Our target is a gp6-like head-tail connector protein from a phage of Clostridia. The site in question lay mostly on its helices, with a few loop residues near the end of the chain, and offered a mix of hydrophobic and charged side chains.

Here is the target: MAYATYDFYQESFGGNAISQADFDRFAKRASEYLDLVTHGRAAFYWDDEDLVKKACCAVAEAIKINEEGGGVVAESVGKITRNYAAGITNTPNEEERLSIAVCRYLLPTGLLYLGV

The binder was a nanobody of 119 residues, which started as: QLQLVESGGGLVQPGGSLRLSCEASGSTERISIMAWYRQAPGKQRELVAWITNGGSTDYADSVKGRFTISRDNAKNTVYLQMNSLRPEDTAIYYCAAVQVIRLPPAIHWGKGTPVTVSS

Predicted starting complex, target first:
């Protein structure tokens, strides 16, 4: 089960990097990552549900980029590595891409640390 | 260990300016995001501003246009320029860093630097 639907991705998040056919696969993996980094608490965050949904979409896009050219598990796509943070177009660190994607939306929520 | 040390806080009159600094030292590899939070007496800690290692920034609505976050990656230092300060900006300001060495990413906190805007 994923935190975001394709309709939310397209209409509210404004995403166009993931096709409808592929979205559920990437969104499920993104939702698992959100559960990992929040210790399952993302499922119970109701103060602003769009933040969790947007985080799911952003992480889904980051996972797709990692698969396509960012890591050893990706097929040889290579072409989607530009615009990585630090001004370098080729990414050296897939986990950092995931962290930035999740933090962009979840840092305001407090979900990324226990009770602080 | 990663350590964060804030400086630059103090007492300032409304309309004044302060510049906060936060230097990261120790195990500084793989810091993906540095941020400023603040906590007013009796309130929960809230995000003020953040910056990625690539320079992308965002701000809480309450400080947009008045505060500017910047980062010197060579010094592992983040800055918060606070202009047009108001009494409601009074808080302890905390530096935070998100470090991605293992899962889950670790959030590290400084000890805080107090800012008082007296009316």
């Amino acid at each position: 089960m994923a935190y975001a639907t394709y309709d939310f991705y397209q209409e509210s998040f404004g995403g166009n990097a993931i096709s409808q056919a592929d979205f559920d696969r990437f969104a499920k993996r993104a939702s698992e990552y959100l559960d990992l980094v929040t210790h399952g608490r993302a499922a119970f965050y109701w103060d602003d549900e769009d933040l969790v949904k947007k985080a799911c979409c952003a992480v889904a896009e980051a996972i797709k980029i990692n698969e396509e050219g960012g890591g050893v598990v990706a097929e040889s796509v290579g072409k989607i590595t530009r615009n990585y943070a630090a001004g370098i177009t080729n990414t050296p660190n897939e986990e950092e891409r995931l962290s930035i994607a999740v933090c962009r939306y979840l840092l305001p929520t407090g979900l990324l640390y226990l009770g602080v | 260990q990663l350590q964060l040390v804030e400086s630059g806080g103090g007492l300032v009159q409304p309309g004044g300016s302060l510049r906060l600094s936060c230097e990261a030292s120790g195990s500084t590899e793989r810091i993906s995001i540095m941020a400023w939070y603040r906590q007013a007496p009796g309130k929960q800690r809230e995000l003020v501003a953040w910056i990625t290692n690539g320079g992308s920034t965002d701000y809480a609505d309450s400080v947009k246009g008045r505060f500017t976050i910047s980062r010197d990656n060579a010094k592992n230092t983040v800055y918060l320029q606070m202009n047009s300060l108001r009494p409601e900006d009074t808080a302890i300001y905390y530096c935070a860093a998100v470090q991605v060495i293992r899962l889950p990413p670790a959030i590290h906190w400084g000890k805080g630097t107090p800012v008082t805007v007296s009316s």

Numbering runs sequentially along each chain and follows no antibody scheme. Every structure and outcome here was computed from predictions of the interface, and none was measured. Each step altered the best design so far, which we'll call the template.

We began in the binder's CDR3 with Ile107Thr, and the modelled interaction got weaker. The isoleucine had rested against target Leu112, whereas the threonine variant could not be placed reliably. A hydroxyl may be unwelcome beside that leucine, though there were no dependable contacts to confirm it.

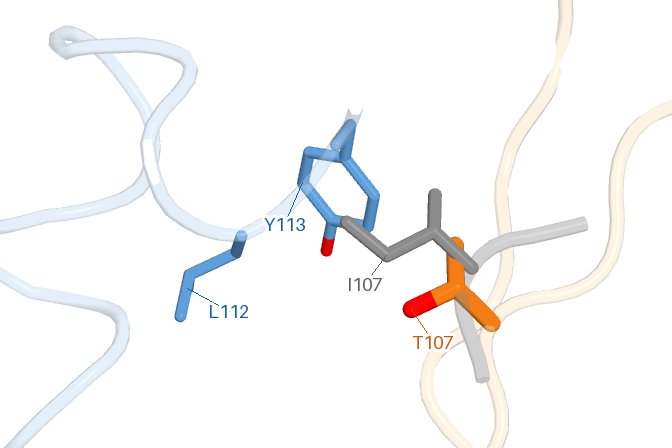
Ile107Thr is shown with the old side chain in gray, the new one in orange, and target Leu112 and Tyr113 in blue. Throughout, dashed lines are the polar contacts of just the one model drawn; the text follows the consensus of the predictions, so the two can differ.

Next came Ser56Glu in CDR2, which strengthened the modelled interaction. The serine had no consistent partner, but the glutamate formed a salt bridge with target Arg104, presumably because it offered both greater reach and the opposite charge. This variant became the template.

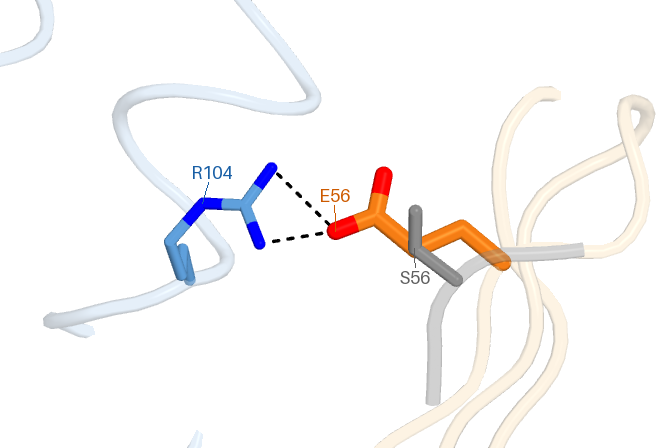
Ser56Glu is shown beside target Arg104.

With Arg30Leu in CDR1, the predicted interaction weakened, and the template kept its arginine. That side chain had lain against target Pro92. Leucine gave no trustworthy arrangement of the complex, so we can only suspect that length or charge mattered.

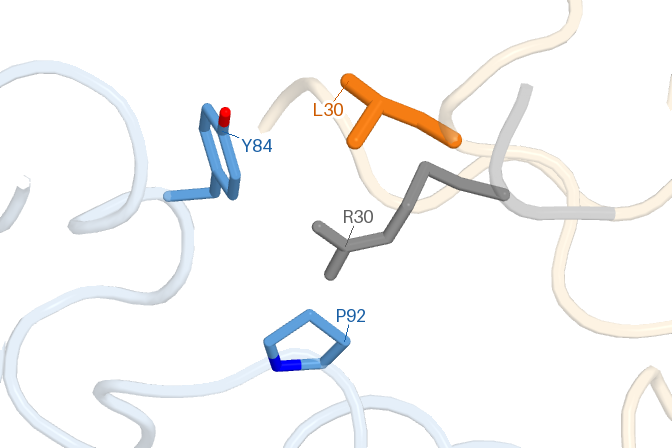
Arg30Leu appears with target Tyr84 and Pro92.

Back in CDR3, Ile107Leu left the modelled interaction about the same and was not kept. The side chain's contact moved from target Leu112 to neighbouring Tyr113, apparently trading one hydrophobic partner for another of similar worth.

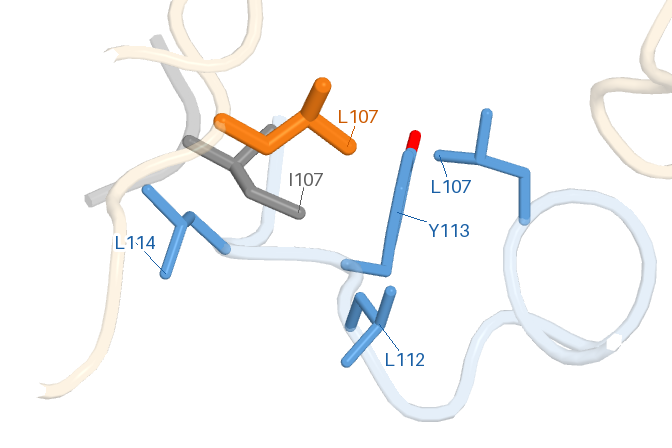
Ile107Leu is drawn among target Leu107, Leu112, Tyr113 and Leu114.

The following step paired Ser32Ile in CDR1 with Ile107Val, and the modelled interaction grew stronger. Binder Ser32 had touched target Glu96 and hydrogen-bonded to Ser99; isoleucine gave up the bond and packed against both. Binder Val107 reached target Tyr113 as well as Leu112, and binder Pro104 picked up target His39. Both substitutions entered the template, and neither can take the credit alone. Still, valine is shaped much like threonine, which suggests that polarity had been threonine's problem.

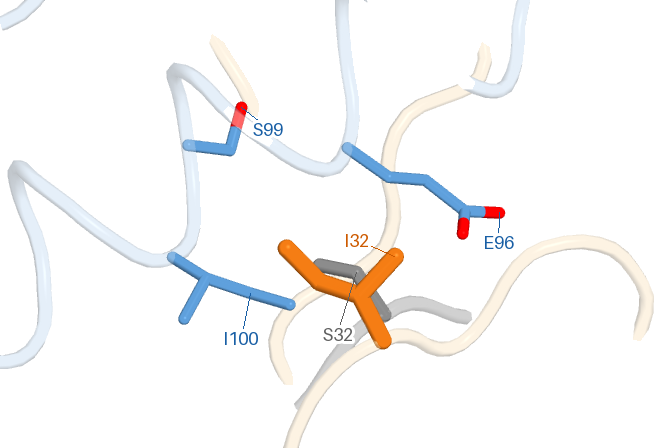
Ser32Ile is shown with target Glu96, Ser99 and Ile100.

Glu56Tyr made the modelled interaction far weaker. The salt bridge to target Arg104 vanished, and the ring only grazed target Ile100. The binder also shifted, so that its Arg30, Ile33 and Arg45 lost their packing against target Pro92, Leu107 and Val116, respectively. The charge pair seemed to help hold the whole arrangement, and glutamate stayed.

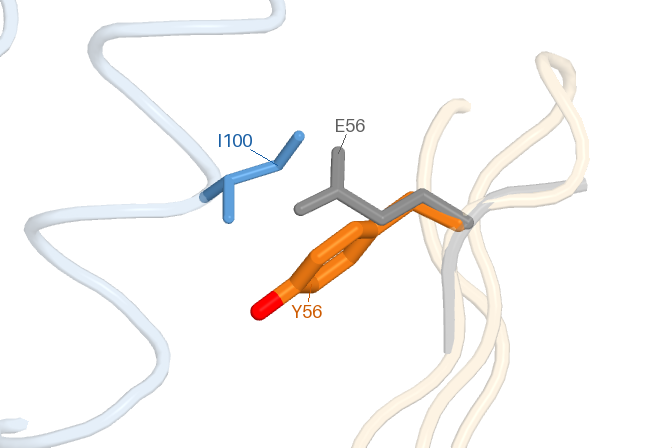
Glu56Tyr is shown near target Ile100, with the old binder laid onto the new pose.

Then came Ile32Tyr, and the predicted interaction weakened sharply. Where isoleucine had fitted against target Glu96 and Ser99, tyrosine left the binder without a reliable placement. Since serine and isoleucine had both been accommodated, the ring was probably too bulky. The template was unchanged.

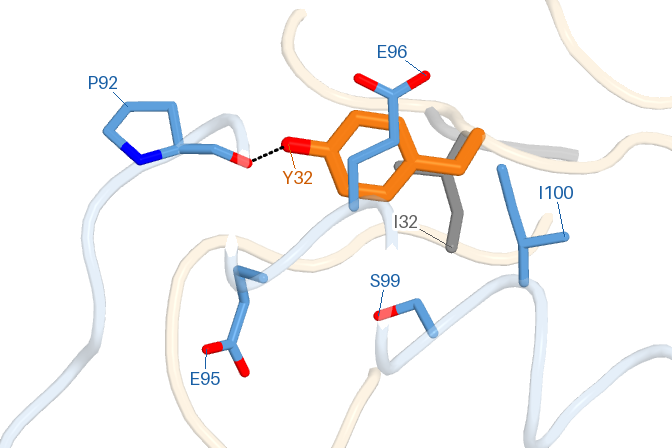
Ile32Tyr appears with target Pro92, Glu95, Glu96, Ser99 and Ile100.

In CDR2, Thr52Asp made no appreciable difference to the modelled interaction. Threonine had packed against target Ile100, while aspartate only brushed that residue and Arg104. The added negative charge formed no salt bridge, and the substitution was set aside.

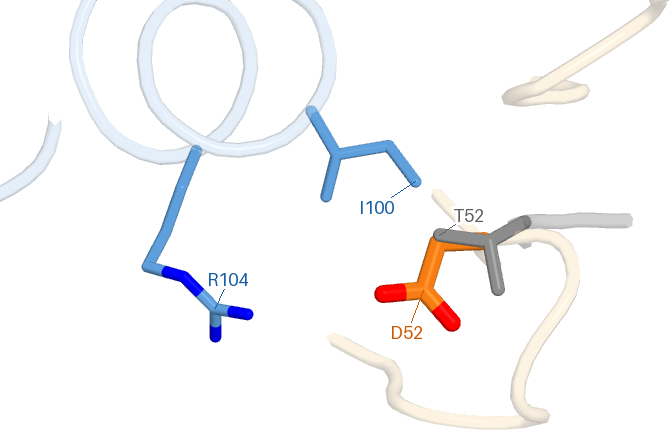
Thr52Asp is drawn beside target Ile100 and Arg104.

Arg30Trp weakened the modelled interaction. Tryptophan kept the contact with target Pro92 and added Asn83 and Tyr84, while binder Leu103 gained target Ile88. Those extra contacts don't explain the loss. Both replacements for this arginine removed a positive charge, however, which may have mattered near the target's glutamates. Arginine remained.

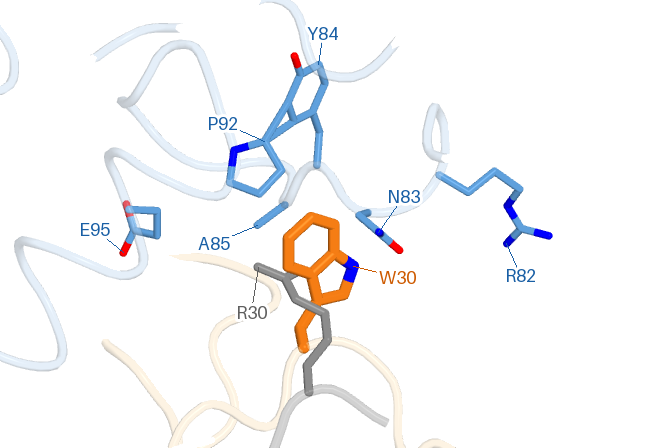
Arg30Trp is shown with target residues including Asn83, Tyr84 and Pro92.

When Leu103Gly removed a side chain from CDR3, the modelled interaction got stronger, giving a new template. Leucine had lain against target Tyr33, Leu36 and Glu95, and glycine scarcely reached Glu95. Binder Pro105 exchanged target Val37 for Ser99, and binder Pro104 lost target His39. The contacts alone don't account for the gain; perhaps glycine let the loop settle with less strain.

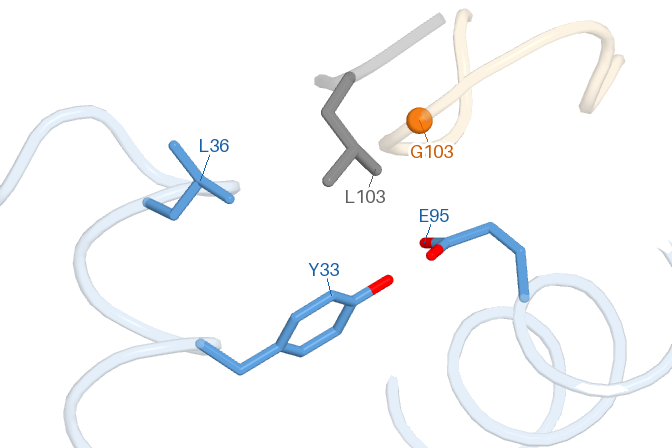
Leu103Gly appears with target Tyr33, Leu36 and Glu95.

After Asn53Lys in CDR2, the predicted interaction held level. A hydrogen bond to target Glu96 became a salt bridge with the same residue. The cost of ordering and desolvating a lysine may have offset the attraction, and the template kept asparagine.

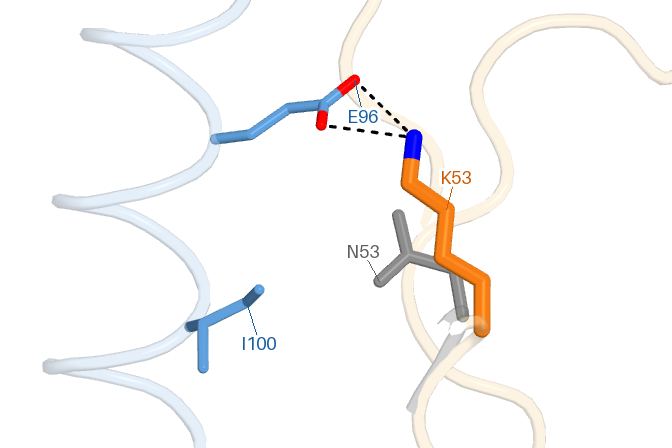
Asn53Lys is drawn with target Glu96 and Ile100.

Pro104Leu, next to the new glycine, strengthened the modelled interaction and was carried forward. Proline had contacted target Leu36 and Val37, and leucine retained only Leu36. Elsewhere, binder Arg30 gained salt bridges to target Glu95 and Glu96, and binder Val98 met target Leu107, although binder Asn53 lost its hydrogen bond to Glu96. The benefit may therefore have been indirect, with a freer backbone improving the fit at a distance.

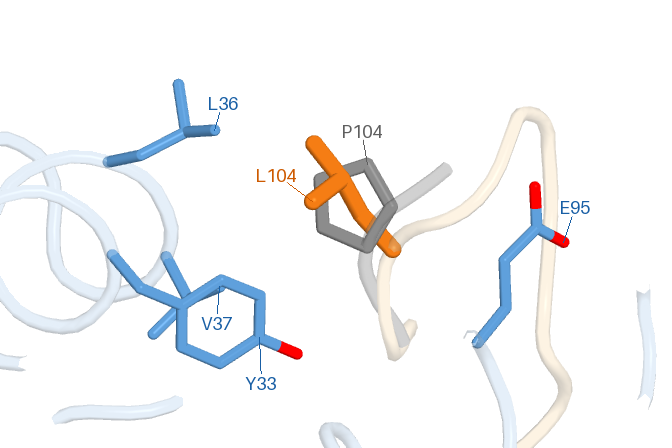
Pro104Leu is shown among target Tyr33, Leu36, Val37 and Glu95.

The modelled interaction got weaker with Asn53Val, which was dropped. Asparagine had by now only skimmed target Glu96 and Ile100, and valine made similarly faint contact with Thr89, Asn90 and Ile100. Binder Val100 gained packing against target Glu96, but binder Arg30 lost both its packing against target Pro92 and its hydrogen bond to that residue's backbone. That disturbance of CDR1 was a plausible cause.

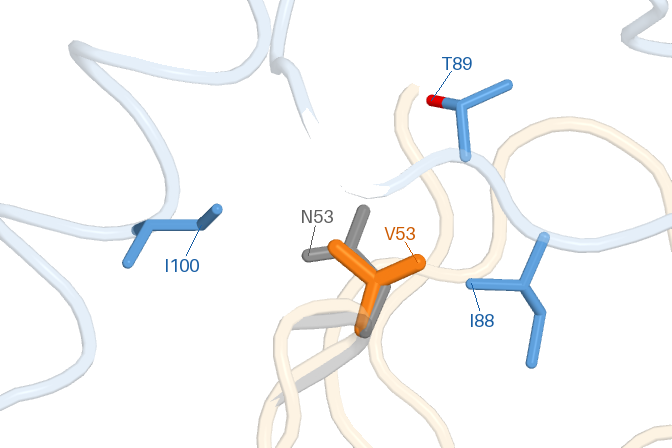
Asn53Val appears with target Ile88, Thr89 and Ile100, with the old binder superimposed on the new pose.

In CDR3, Pro105Leu weakened the predicted interaction. In this template the proline touched target Val37 and Ser99; leucine kept both and added Leu112. Target Leu107, meanwhile, lost binder Val98 and gained binder Trp50. These exchanges offer no clear explanation, but the proline, which stayed, may have helped shape the loop.

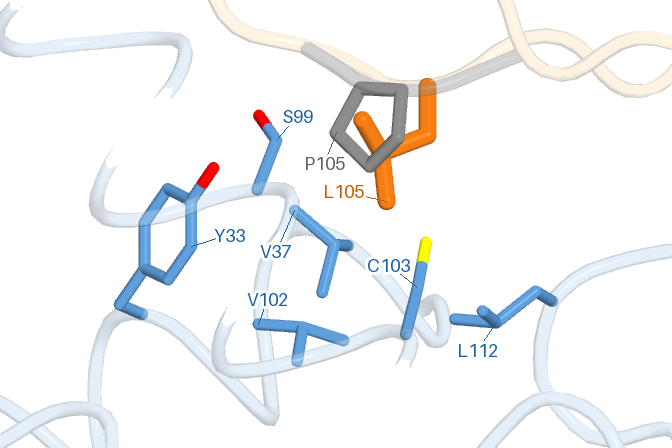
Pro105Leu is drawn with target residues including Val37, Ser99 and Leu112.

Val100Ile, in the same loop, left the modelled interaction essentially unchanged. Valine had only brushed target Glu95, Glu96 and Ser99, and isoleucine packed against them properly. Binder Asn53 regained its hydrogen bond to target Glu96 while binder Arg30 lost its salt bridge there, so gains and losses seemingly cancelled. The template kept valine.

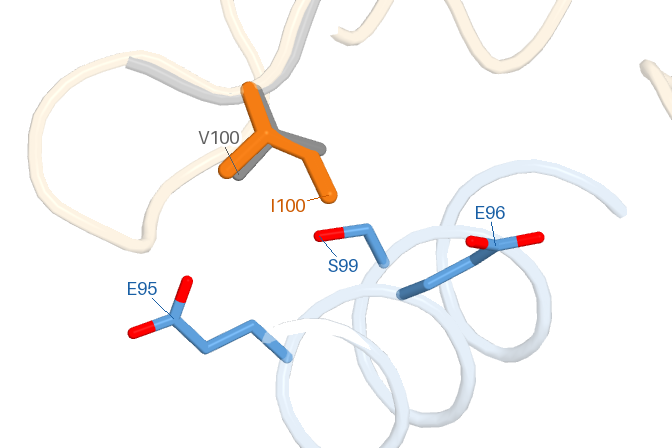
Val100Ile is shown beside target Glu95, Glu96 and Ser99.

With Val100Tyr, the modelled interaction became much weaker. In place of valine's light contacts, the ring pressed against target Glu95 and Ser99. Binder Trp50 gained target Leu107, and the backbone of binder Gly103 hydrogen-bonded to target Tyr33. But binder Arg30 lost its hold on target Pro92 and its salt bridge to Glu96, suggesting that the ring fitted at the arginine's expense.

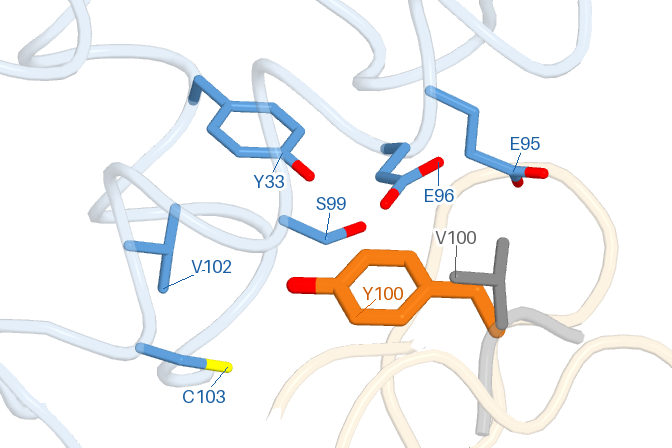
Val100Tyr appears with target residues including Tyr33, Glu95, Glu96 and Ser99.

The best design overall thus carried Ser32Ile, Ser56Glu, Leu103Gly, Pro104Leu and Ile107Val. Its modelled interaction was far stronger than that of the start, and its interface was predicted with confidence.

Here is its sequence: QLQLVESGGGLVQPGGSLRLSCEASGSTERIIIMAWYRQAPGKQRELVAWITNGGETDYADSVKGRFTISRDNAKNTVYLQMNSLRPEDTAIYYCAAVQVIRGLPAVHWGKGTPVTVSS

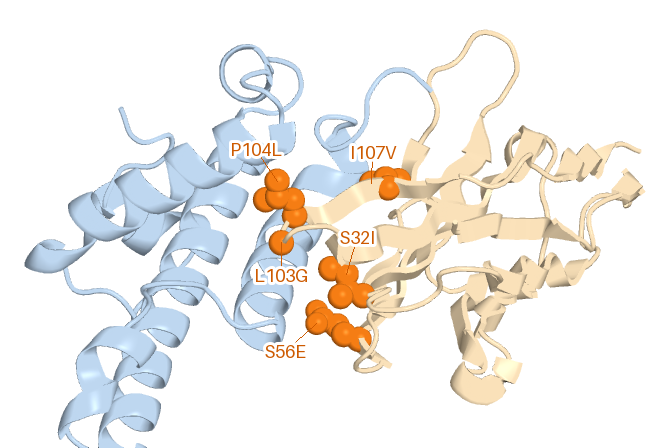
The whole final complex is shown with the target in pale blue, the binder in pale orange, and side chains that differ from the start as orange spheres.

So what did this target want from a binder? The predictions favored complementary charges in two places: a glutamate at binder position 56 for target Arg104, and an arginine at 30 to meet target Glu95 and Glu96 while holding Pro92. They also favored modest hydrophobic side chains, with isoleucine at 32 against the helix and valine at 107 against target Leu112 and Tyr113, though those two were tested as a pair. Binder Ile33, Tyr37, Arg45, Leu47, Trp50, Val98 and Trp109 supplied further contacts but were never varied.

In CDR3, the predictions preferred glycine at 103, leucine at 104 and proline at 105, with either valine or isoleucine at 100. They disfavored tyrosine at binder positions 32, 56 and 100, threonine at 107, valine in place of a polar residue at 53, and hydrophobic replacements for Arg30. Above all, extra contacts did not guarantee a stronger modelled interaction, particularly when that arginine lost its partners in return.